Fitting a small helical binder to a putative pre-16S rRNA nuclease

A surface that mixes oily side chains, charges and exposed backbone poses a chemical problem: a binder must cover the oily parts while offering new partners to polar groups that lose their water. Such a site lies on this target, a putative pre-16S rRNA nuclease from the bacterial candidate phyla, possibly represented here by a single domain. Every structure and outcome below comes from computation, and nothing has been measured.

Target sequence: MQKNKGKLLAIDFGDKNTGLAVTDLSRTMVFGRGVLRGYRRLEDLFEQILGICRDEEVTEVIFGVPGGRFGEDTPQVERMRDIGGRLEEYLGDVPVVFQDESFSSFEADAAKMDSGLRKKYSQHELAAMVILERYLQKEAW

Starting binder, 76 residues: SAQVERFLRSLGIPPEELSPEIHDRISERVLKIAQSLGRNDRLHARAARRIKEAGAKSPEERLRILEAVIEEVERE

In silico complex, binder last:
Amino acid sequence: MQKNKGKLLAIDFGDKNTGLAVTDLSRTMVFGRGVLRGYRRLEDLFEQILGICRDEEVTEVIFGVPGGRFGEDTPQVERMRDIGGRLEEYLGDVPVVFQDESFSSFEADAAKMDSGLRKKYSQHELAAMVILERYLQKEAW
Amino acid sequence: SAQVERFLRSLGIPPEELSPEIHDRISERVLKIAQSLGRNDRLHARAARRIKEAGAKSPEERLRILEAVIEEVERE
């Protein structure tokens, strides 16, 4: 009997708006899951993420790291890794895995998704969906 | 689409073994159901369970089971 592995949650972090996407339980389909807003401190954002992890039965978080266009580490990459690490401490039992977005084109990767699902979601959600889709493509091989 | 192909592979149905016509029909129906996360979870879980219970090994048998489950979920 196969245990439920739980869902994946992808995070497209921003200072003002954070886009979210989740998988279904089989981890084959990707859905937008909203945009978090109104947080003034990271802990306010983390509390909202924790609530969603509970509601969706998320067992792993995929945190997007917007690397440089040519794969270089930047202060922004370091900041994103720090935020993701702090999120992992806040969540406790839900690991946070980083998805490198170096060399990426949002529009090219979004085009690989079904057009009906792409039309349903906001730009912030689509960014998170792209992160999650890239992660799933790596895991399938 | 990569999502539908991943869905089919998870059920042991290699998408490359489907005719383009069958692939398109299954994709359309699965993606319409997948507009609802709950219905999508039901579709996948039910199909996987029936494939296991039937001992279905061939992609052809698995596809027949999937199509039957799609019809059931579409009526719900």

The site centres on the target's loop from Asp24 to Met29 and the following strand, which carries Val30 and Phe31. Each trial makes one change to the binder and compares it with the baseline, the best design so far.

Trial 1. Is predicted binding worse or better with Ala34 to Ile?

Result: Much worse. Ala34, in the binder's second helix, rests against the target's Met29 and Phe31. With isoleucine, no reliable bound arrangement emerges. Although oily neighbours usually suit isoleucine, there is probably too little room here for a branched side chain.

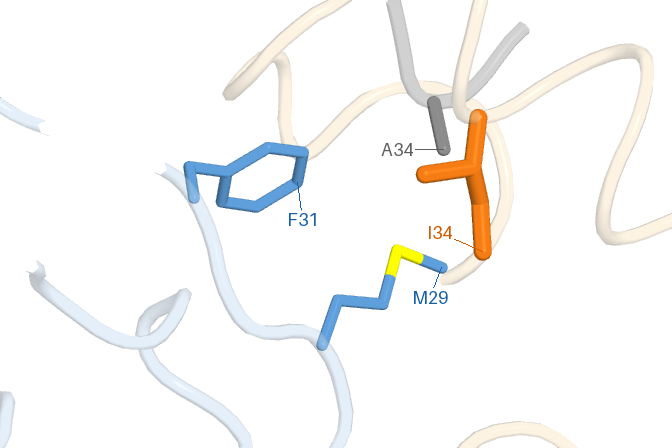
Ala34 to Ile beside target Met29 and Phe31, with the old side chain gray, the new one orange and target residues blue. The close-ups each come from a single predicted structure, whose polar contacts are dashed; some don't hold up in repeat predictions, and the text doesn't count them.

Trial 2. What happens to predicted affinity when Glu67 to Gln is introduced?

Result: It holds steady. Neither side chain makes lasting contact with the target from this spot in the fourth helix, so removing the charge seems to matter little. The baseline stays.

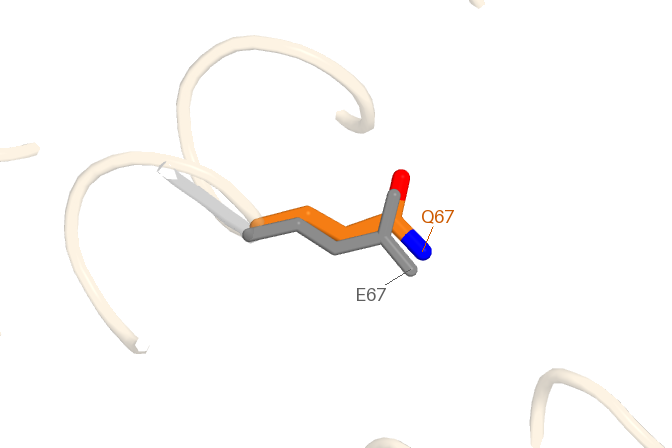
Glu67 to Gln, with no target residue near enough to draw.

Trial 3. Statement: Asn40 to Lys would impair recognition of the target. True?

Result: True, predicted recognition suffers badly. Asn40, in the third helix, hydrogen bonds to the target's Asp24 and lies against its Met29 and Phe31. The lysine variant cannot be placed with confidence. Lysine could in principle pair with aspartate, but its long, charged side chain may fit poorly beside those oily residues.

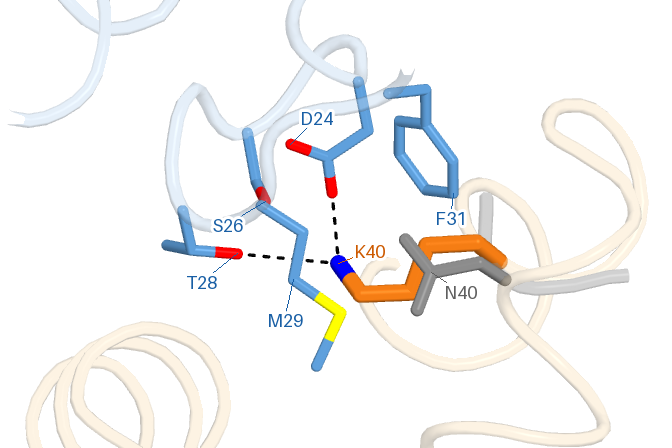
Asn40 to Lys, with target Asp24, Met29 and Phe31.

Trial 4. Suppose Arg6 to Gln were present. Would this become a poorer binder?

Result: Yes, a far poorer one by prediction. From the first helix, Arg6 forms a salt bridge with the target's Glu133, hydrogen bonds to the backbone of its Thr28, and leans on Thr28 and Leu136. Glutamine leaves the binding geometry uncertain. Shorter and neutral, it presumably cannot span these partners.

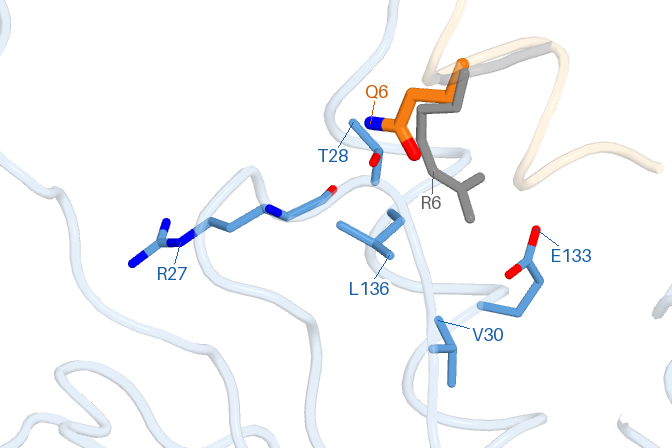
Arg6 to Gln, laid onto the earlier design's pose, with target Thr28, Glu133 and Leu136.

Trial 5. Is modelled binding worse or better with Phe7 to Leu?

Result: Neither; it is essentially unchanged. Both side chains touch the target's Met29 from the first helix, although binder Ala34 loses its contact with that methionine in the variant. An oily side chain appears sufficient here, without an aromatic ring. The baseline keeps Phe7.

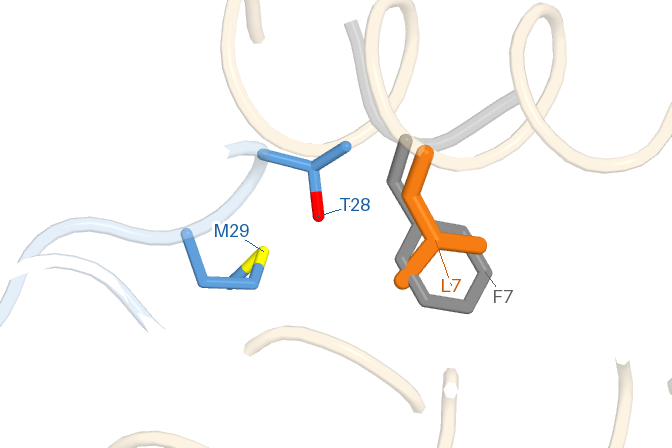
Phe7 to Leu, with target Thr28 and Met29.

Trial 6. What happens to computed affinity with Lys52 to Arg?

Result: It stays about level. Either residue, in the third helix, only grazes the target's Met1. The change preserves the positive charge at a marginal contact and is not adopted.

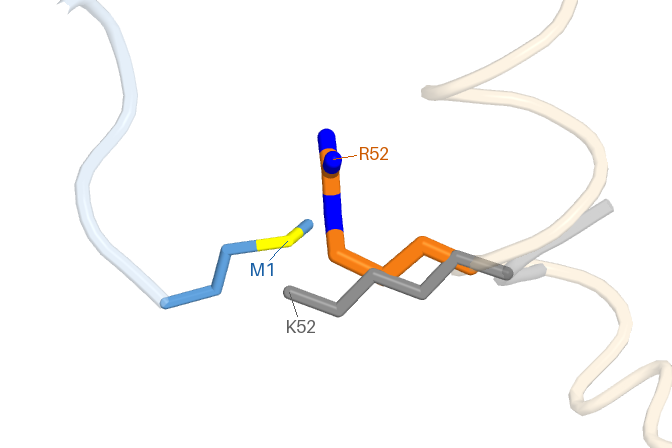
Lys52 to Arg, with target Met1.

Trial 7. Statement: Asp41 to Pro would impair recognition. True?

Result: True, recognition is predicted to weaken. Asp41, in the third helix, touches the target's Leu25 and hydrogen bonds to its backbone, while sitting near the like charge of target Asp24. With proline, the model finds no dependable placement. Proline removes the carboxylate and constrains the binder's backbone, and either could contribute.

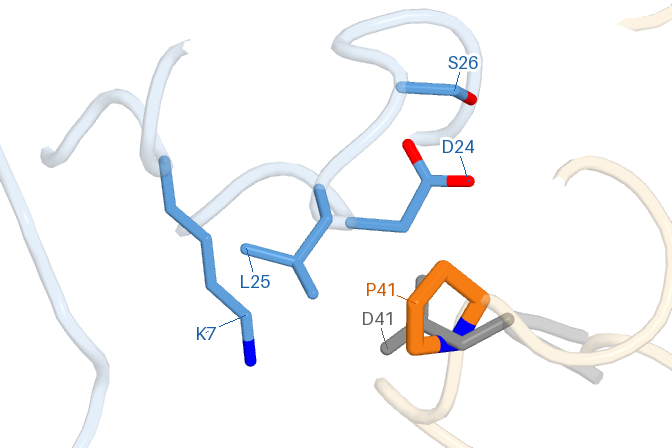
Asp41 to Pro, with target Lys7, Asp24, Leu25 and Ser26.

Trial 8. Suppose Gln3 to Leu were present. Would this become a poorer binder?

Result: Yes, it is expected to be much poorer. Gln3, in the first helix, lies along the target's Met29 and Val30 and hydrogen bonds to the Val30 backbone. The leucine variant has no convincing bound position. A bulky, branched, nonpolar group may crowd this backbone or shield it from water without offering a partner.

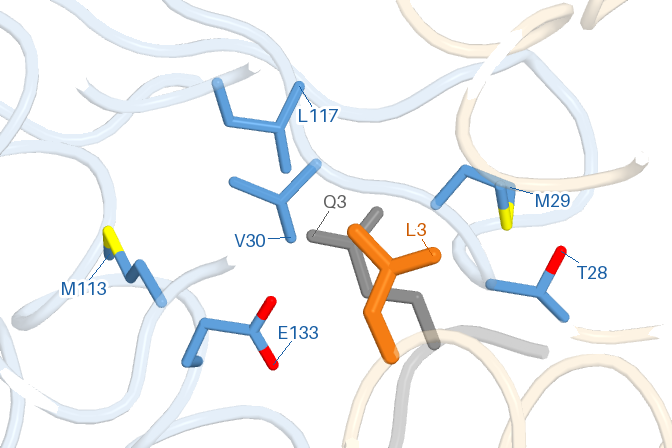
Gln3 to Leu, with target Thr28, Met29, Val30 and Glu133.

Trial 9. Is predicted binding worse or better with Arg6 to Asn?

Result: Far worse. Where arginine links the target's Thr28, Glu133 and Leu136, asparagine gives no trustworthy complex. It can form hydrogen bonds, but is even shorter than glutamine and equally unable to make a salt bridge, which probably explains the loss.

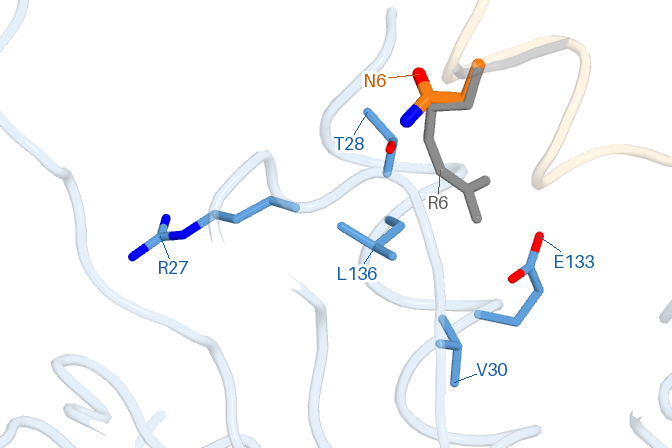
Arg6 to Asn, laid onto the earlier design's pose, with target Thr28, Glu133 and Leu136.

Trial 10. What happens to modelled affinity when Arg6 to Thr is introduced?

Result: It falls steeply. Again the binder cannot be positioned reliably. Threonine's short, branched side chain is unlikely to reach the target's Glu133 or replace arginine's bond to the Thr28 backbone. These replacements all sacrifice length and charge together, so they cannot tell us which matters more.

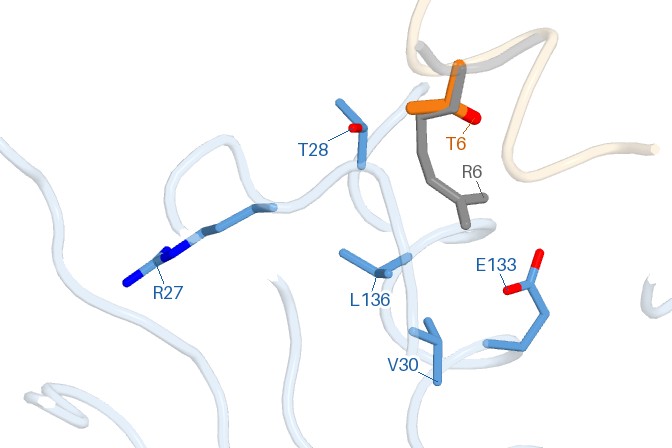
Arg6 to Thr, laid onto the earlier design's pose, with target Thr28, Glu133 and Leu136.

Trial 11. Statement: Gln3 to Ala would impair recognition. True?

Result: Not true; predicted recognition stays steady. Alanine gives up the hydrogen bond to the target's Val30 and only brushes its Thr28, Met29 and Glu133. That bond therefore seems dispensable, and the trouble with leucine more likely comes from the oily bulk it adds. The baseline keeps Gln3.

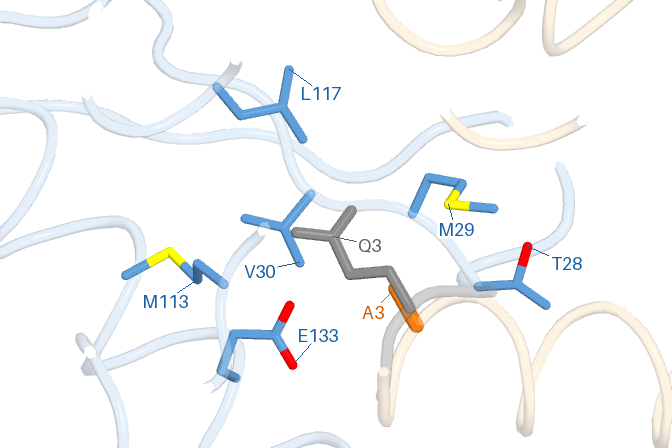
Gln3 to Ala, with target Thr28, Met29, Val30 and Glu133.

Trial 12. Suppose Leu37 to Ile were present. Would this become a poorer binder?

Result: No, the prediction is for a better one. At the start of the third helix, both residues sit against the target's Asp24 and Phe31, so the contacts do not explain the gain. Isoleucine branches closer to the backbone and may fit this surface more snugly. The design with Ile37 becomes the baseline.

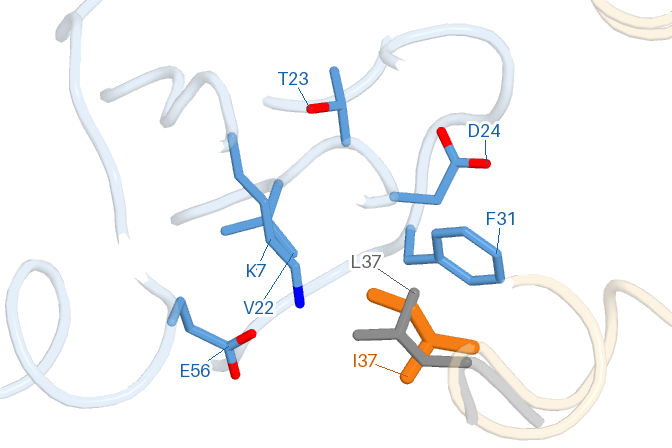
Leu37 to Ile, with target Lys7, Val22, Asp24 and Phe31.

Trial 13. Is computed binding worse or better with Asp41 to Asn?

Result: Much worse. Asparagine keeps the contact and backbone hydrogen bond with the target's Leu25 and removes the like-charge pairing with its Asp24. Binder Ala34 also picks up target Phe31, which it does not touch in the current baseline. None of this explains the drop. Since proline also fares poorly, the negative charge may be useful, perhaps because the target's Lys7 is nearby.

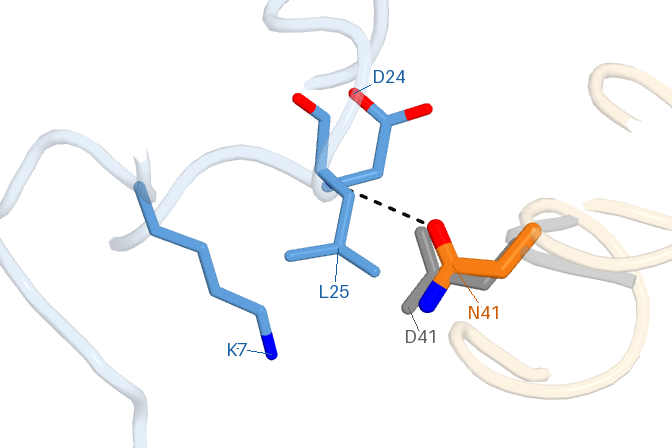
Asp41 to Asn, with target Lys7, Asp24 and Leu25.

Trial 14. What happens to predicted affinity with Asn40 to His?

Result: It falls. Histidine retains the hydrogen bond to the target's Asp24, presses against that residue, and still touches Met29 and Phe31. However, binder Phe7 and Ala34 both lose target Met29, while Ala34 gains Phe31. The rigid ring may keep its own contacts at its neighbours' expense.

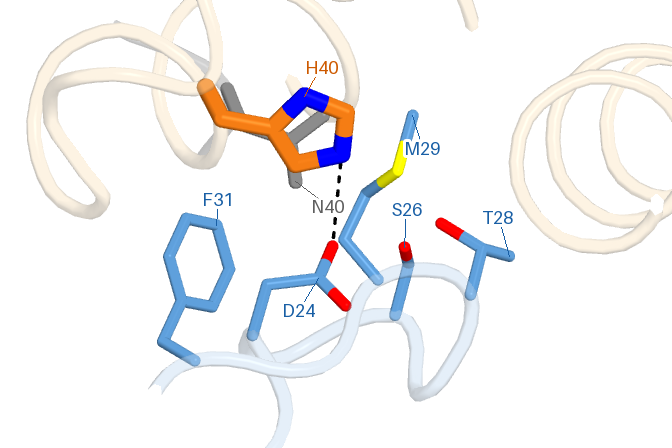
Asn40 to His, with target Asp24, Met29 and Phe31.

Trial 15. Statement: Asn40 to Gln would impair recognition. True?

Result: Not true; recognition is predicted to improve. Glutamine keeps the hydrogen bond to the target's Asp24 and the contacts with Met29 and Phe31, and now also nestles against Asp24. Binder Ile37 gains contact with target Lys7. A slightly longer, flexible amide seems to fill the space without histidine's rigidity or lysine's charge. Gln40 joins Ile37 in the baseline.

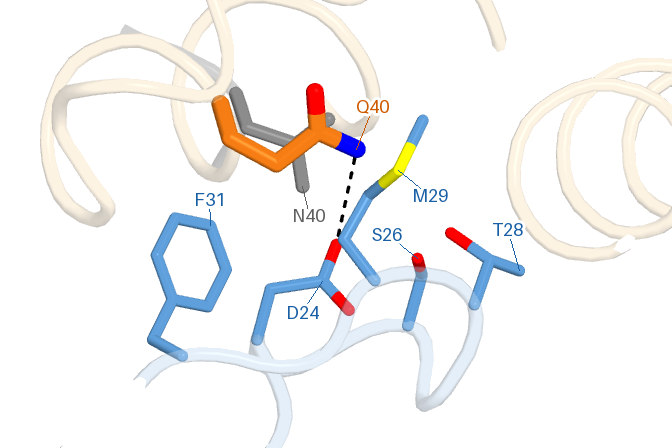
Asn40 to Gln, with target Asp24, Met29 and Phe31.

Trial 16. Suppose Lys32 to Glu were present. Would this become a poorer binder?

Result: No, it is predicted to be about as good. This second-helix position has no persistent target contact before or after, which probably explains why reversing its charge is tolerated. Lys32 stays.

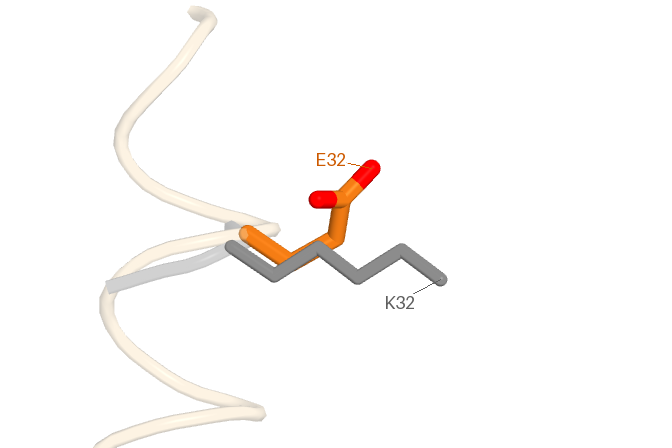
Lys32 to Glu, with no target residue close enough to show.

Trial 17. Is modelled binding worse or better with Gln40 to Gly?

Result: Far worse. Without a side chain, the position loses its hydrogen bond to the target's Asp24 and its hold on Met29 and Phe31. Glycine likely leaves a gap in the interface and may also loosen the helix. Gln40 stays.

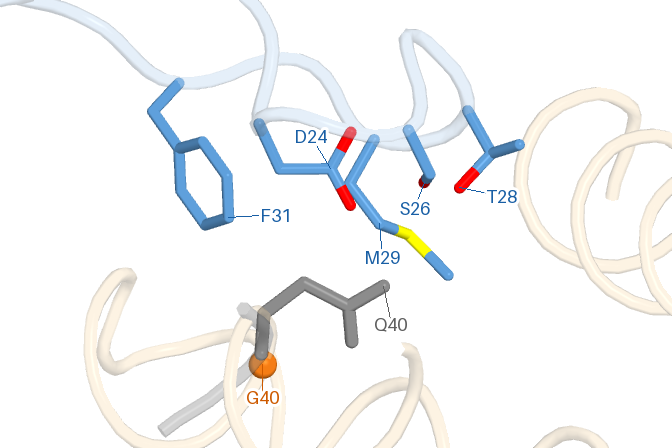
Gln40 to Gly, with target Asp24, Met29 and Phe31.

Trial 18. What happens to computed affinity when Ser36 to Asp is introduced?

Result: It hardly moves. In the loop between the second and third helices, either residue only skims the target's Phe31. The added charge presumably stays in water, and the baseline keeps Ser36.

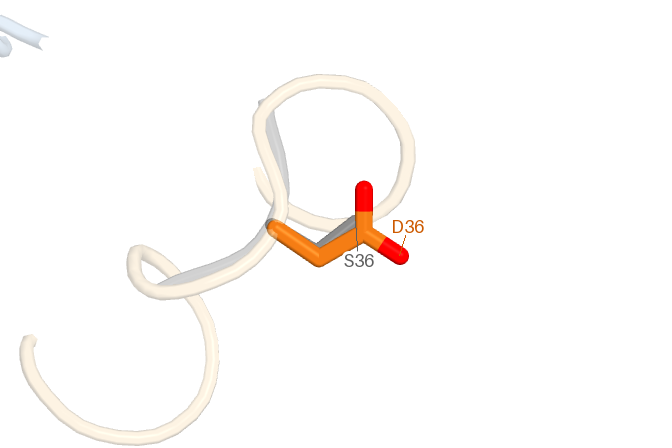
Ser36 to Asp, with no target residue near enough to appear.

The best design overall carries Leu37 to Ile and Asn40 to Gln. It is predicted to bind far better than the starting binder, and its interface is modelled with confidence.

Final sequence: SAQVERFLRSLGIPPEELSPEIHDRISERVLKIAQSIGRQDRLHARAARRIKEAGAKSPEERLRILEAVIEEVERE

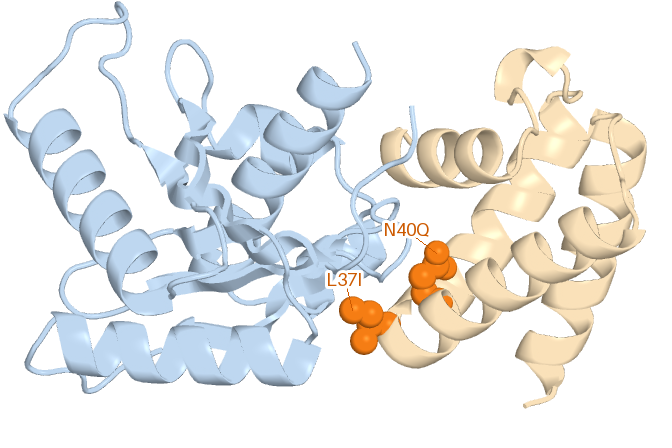
The whole final complex, with the target pale blue, the binder pale orange and the side chains that differ from the start as orange spheres.

What does this target want from a binder? The predictions favor a close fit around its Asp24, Met29 and Phe31. That means a small side chain at binder position 34, isoleucine over leucine at 37, and a neutral amide, preferably glutamine, at 40. Position 7 needs only modest oily cover for target Met29, as far as these trials show, with phenylalanine and leucine serving equally.

The predictions also favor two charged anchors. Binder Arg6 reaches the target's Glu133 and the backbone of its Thr28. Binder Asp41 bonds to the backbone of target Leu25 and, in the final model, forms a salt bridge with target Lys7, which may outweigh its closeness to Asp24.

The changes to avoid, on these predictions, are shorter neutral residues at 6, asparagine or proline at 41, isoleucine at 34, and lysine, histidine or glycine at 40. Position 3 accepts glutamine or alanine but not leucine. Binder positions 32, 36, 52 and 67 make little or no contact and tolerate the changes tried, so design effort is better spent on the side chains facing the target's loop and strand.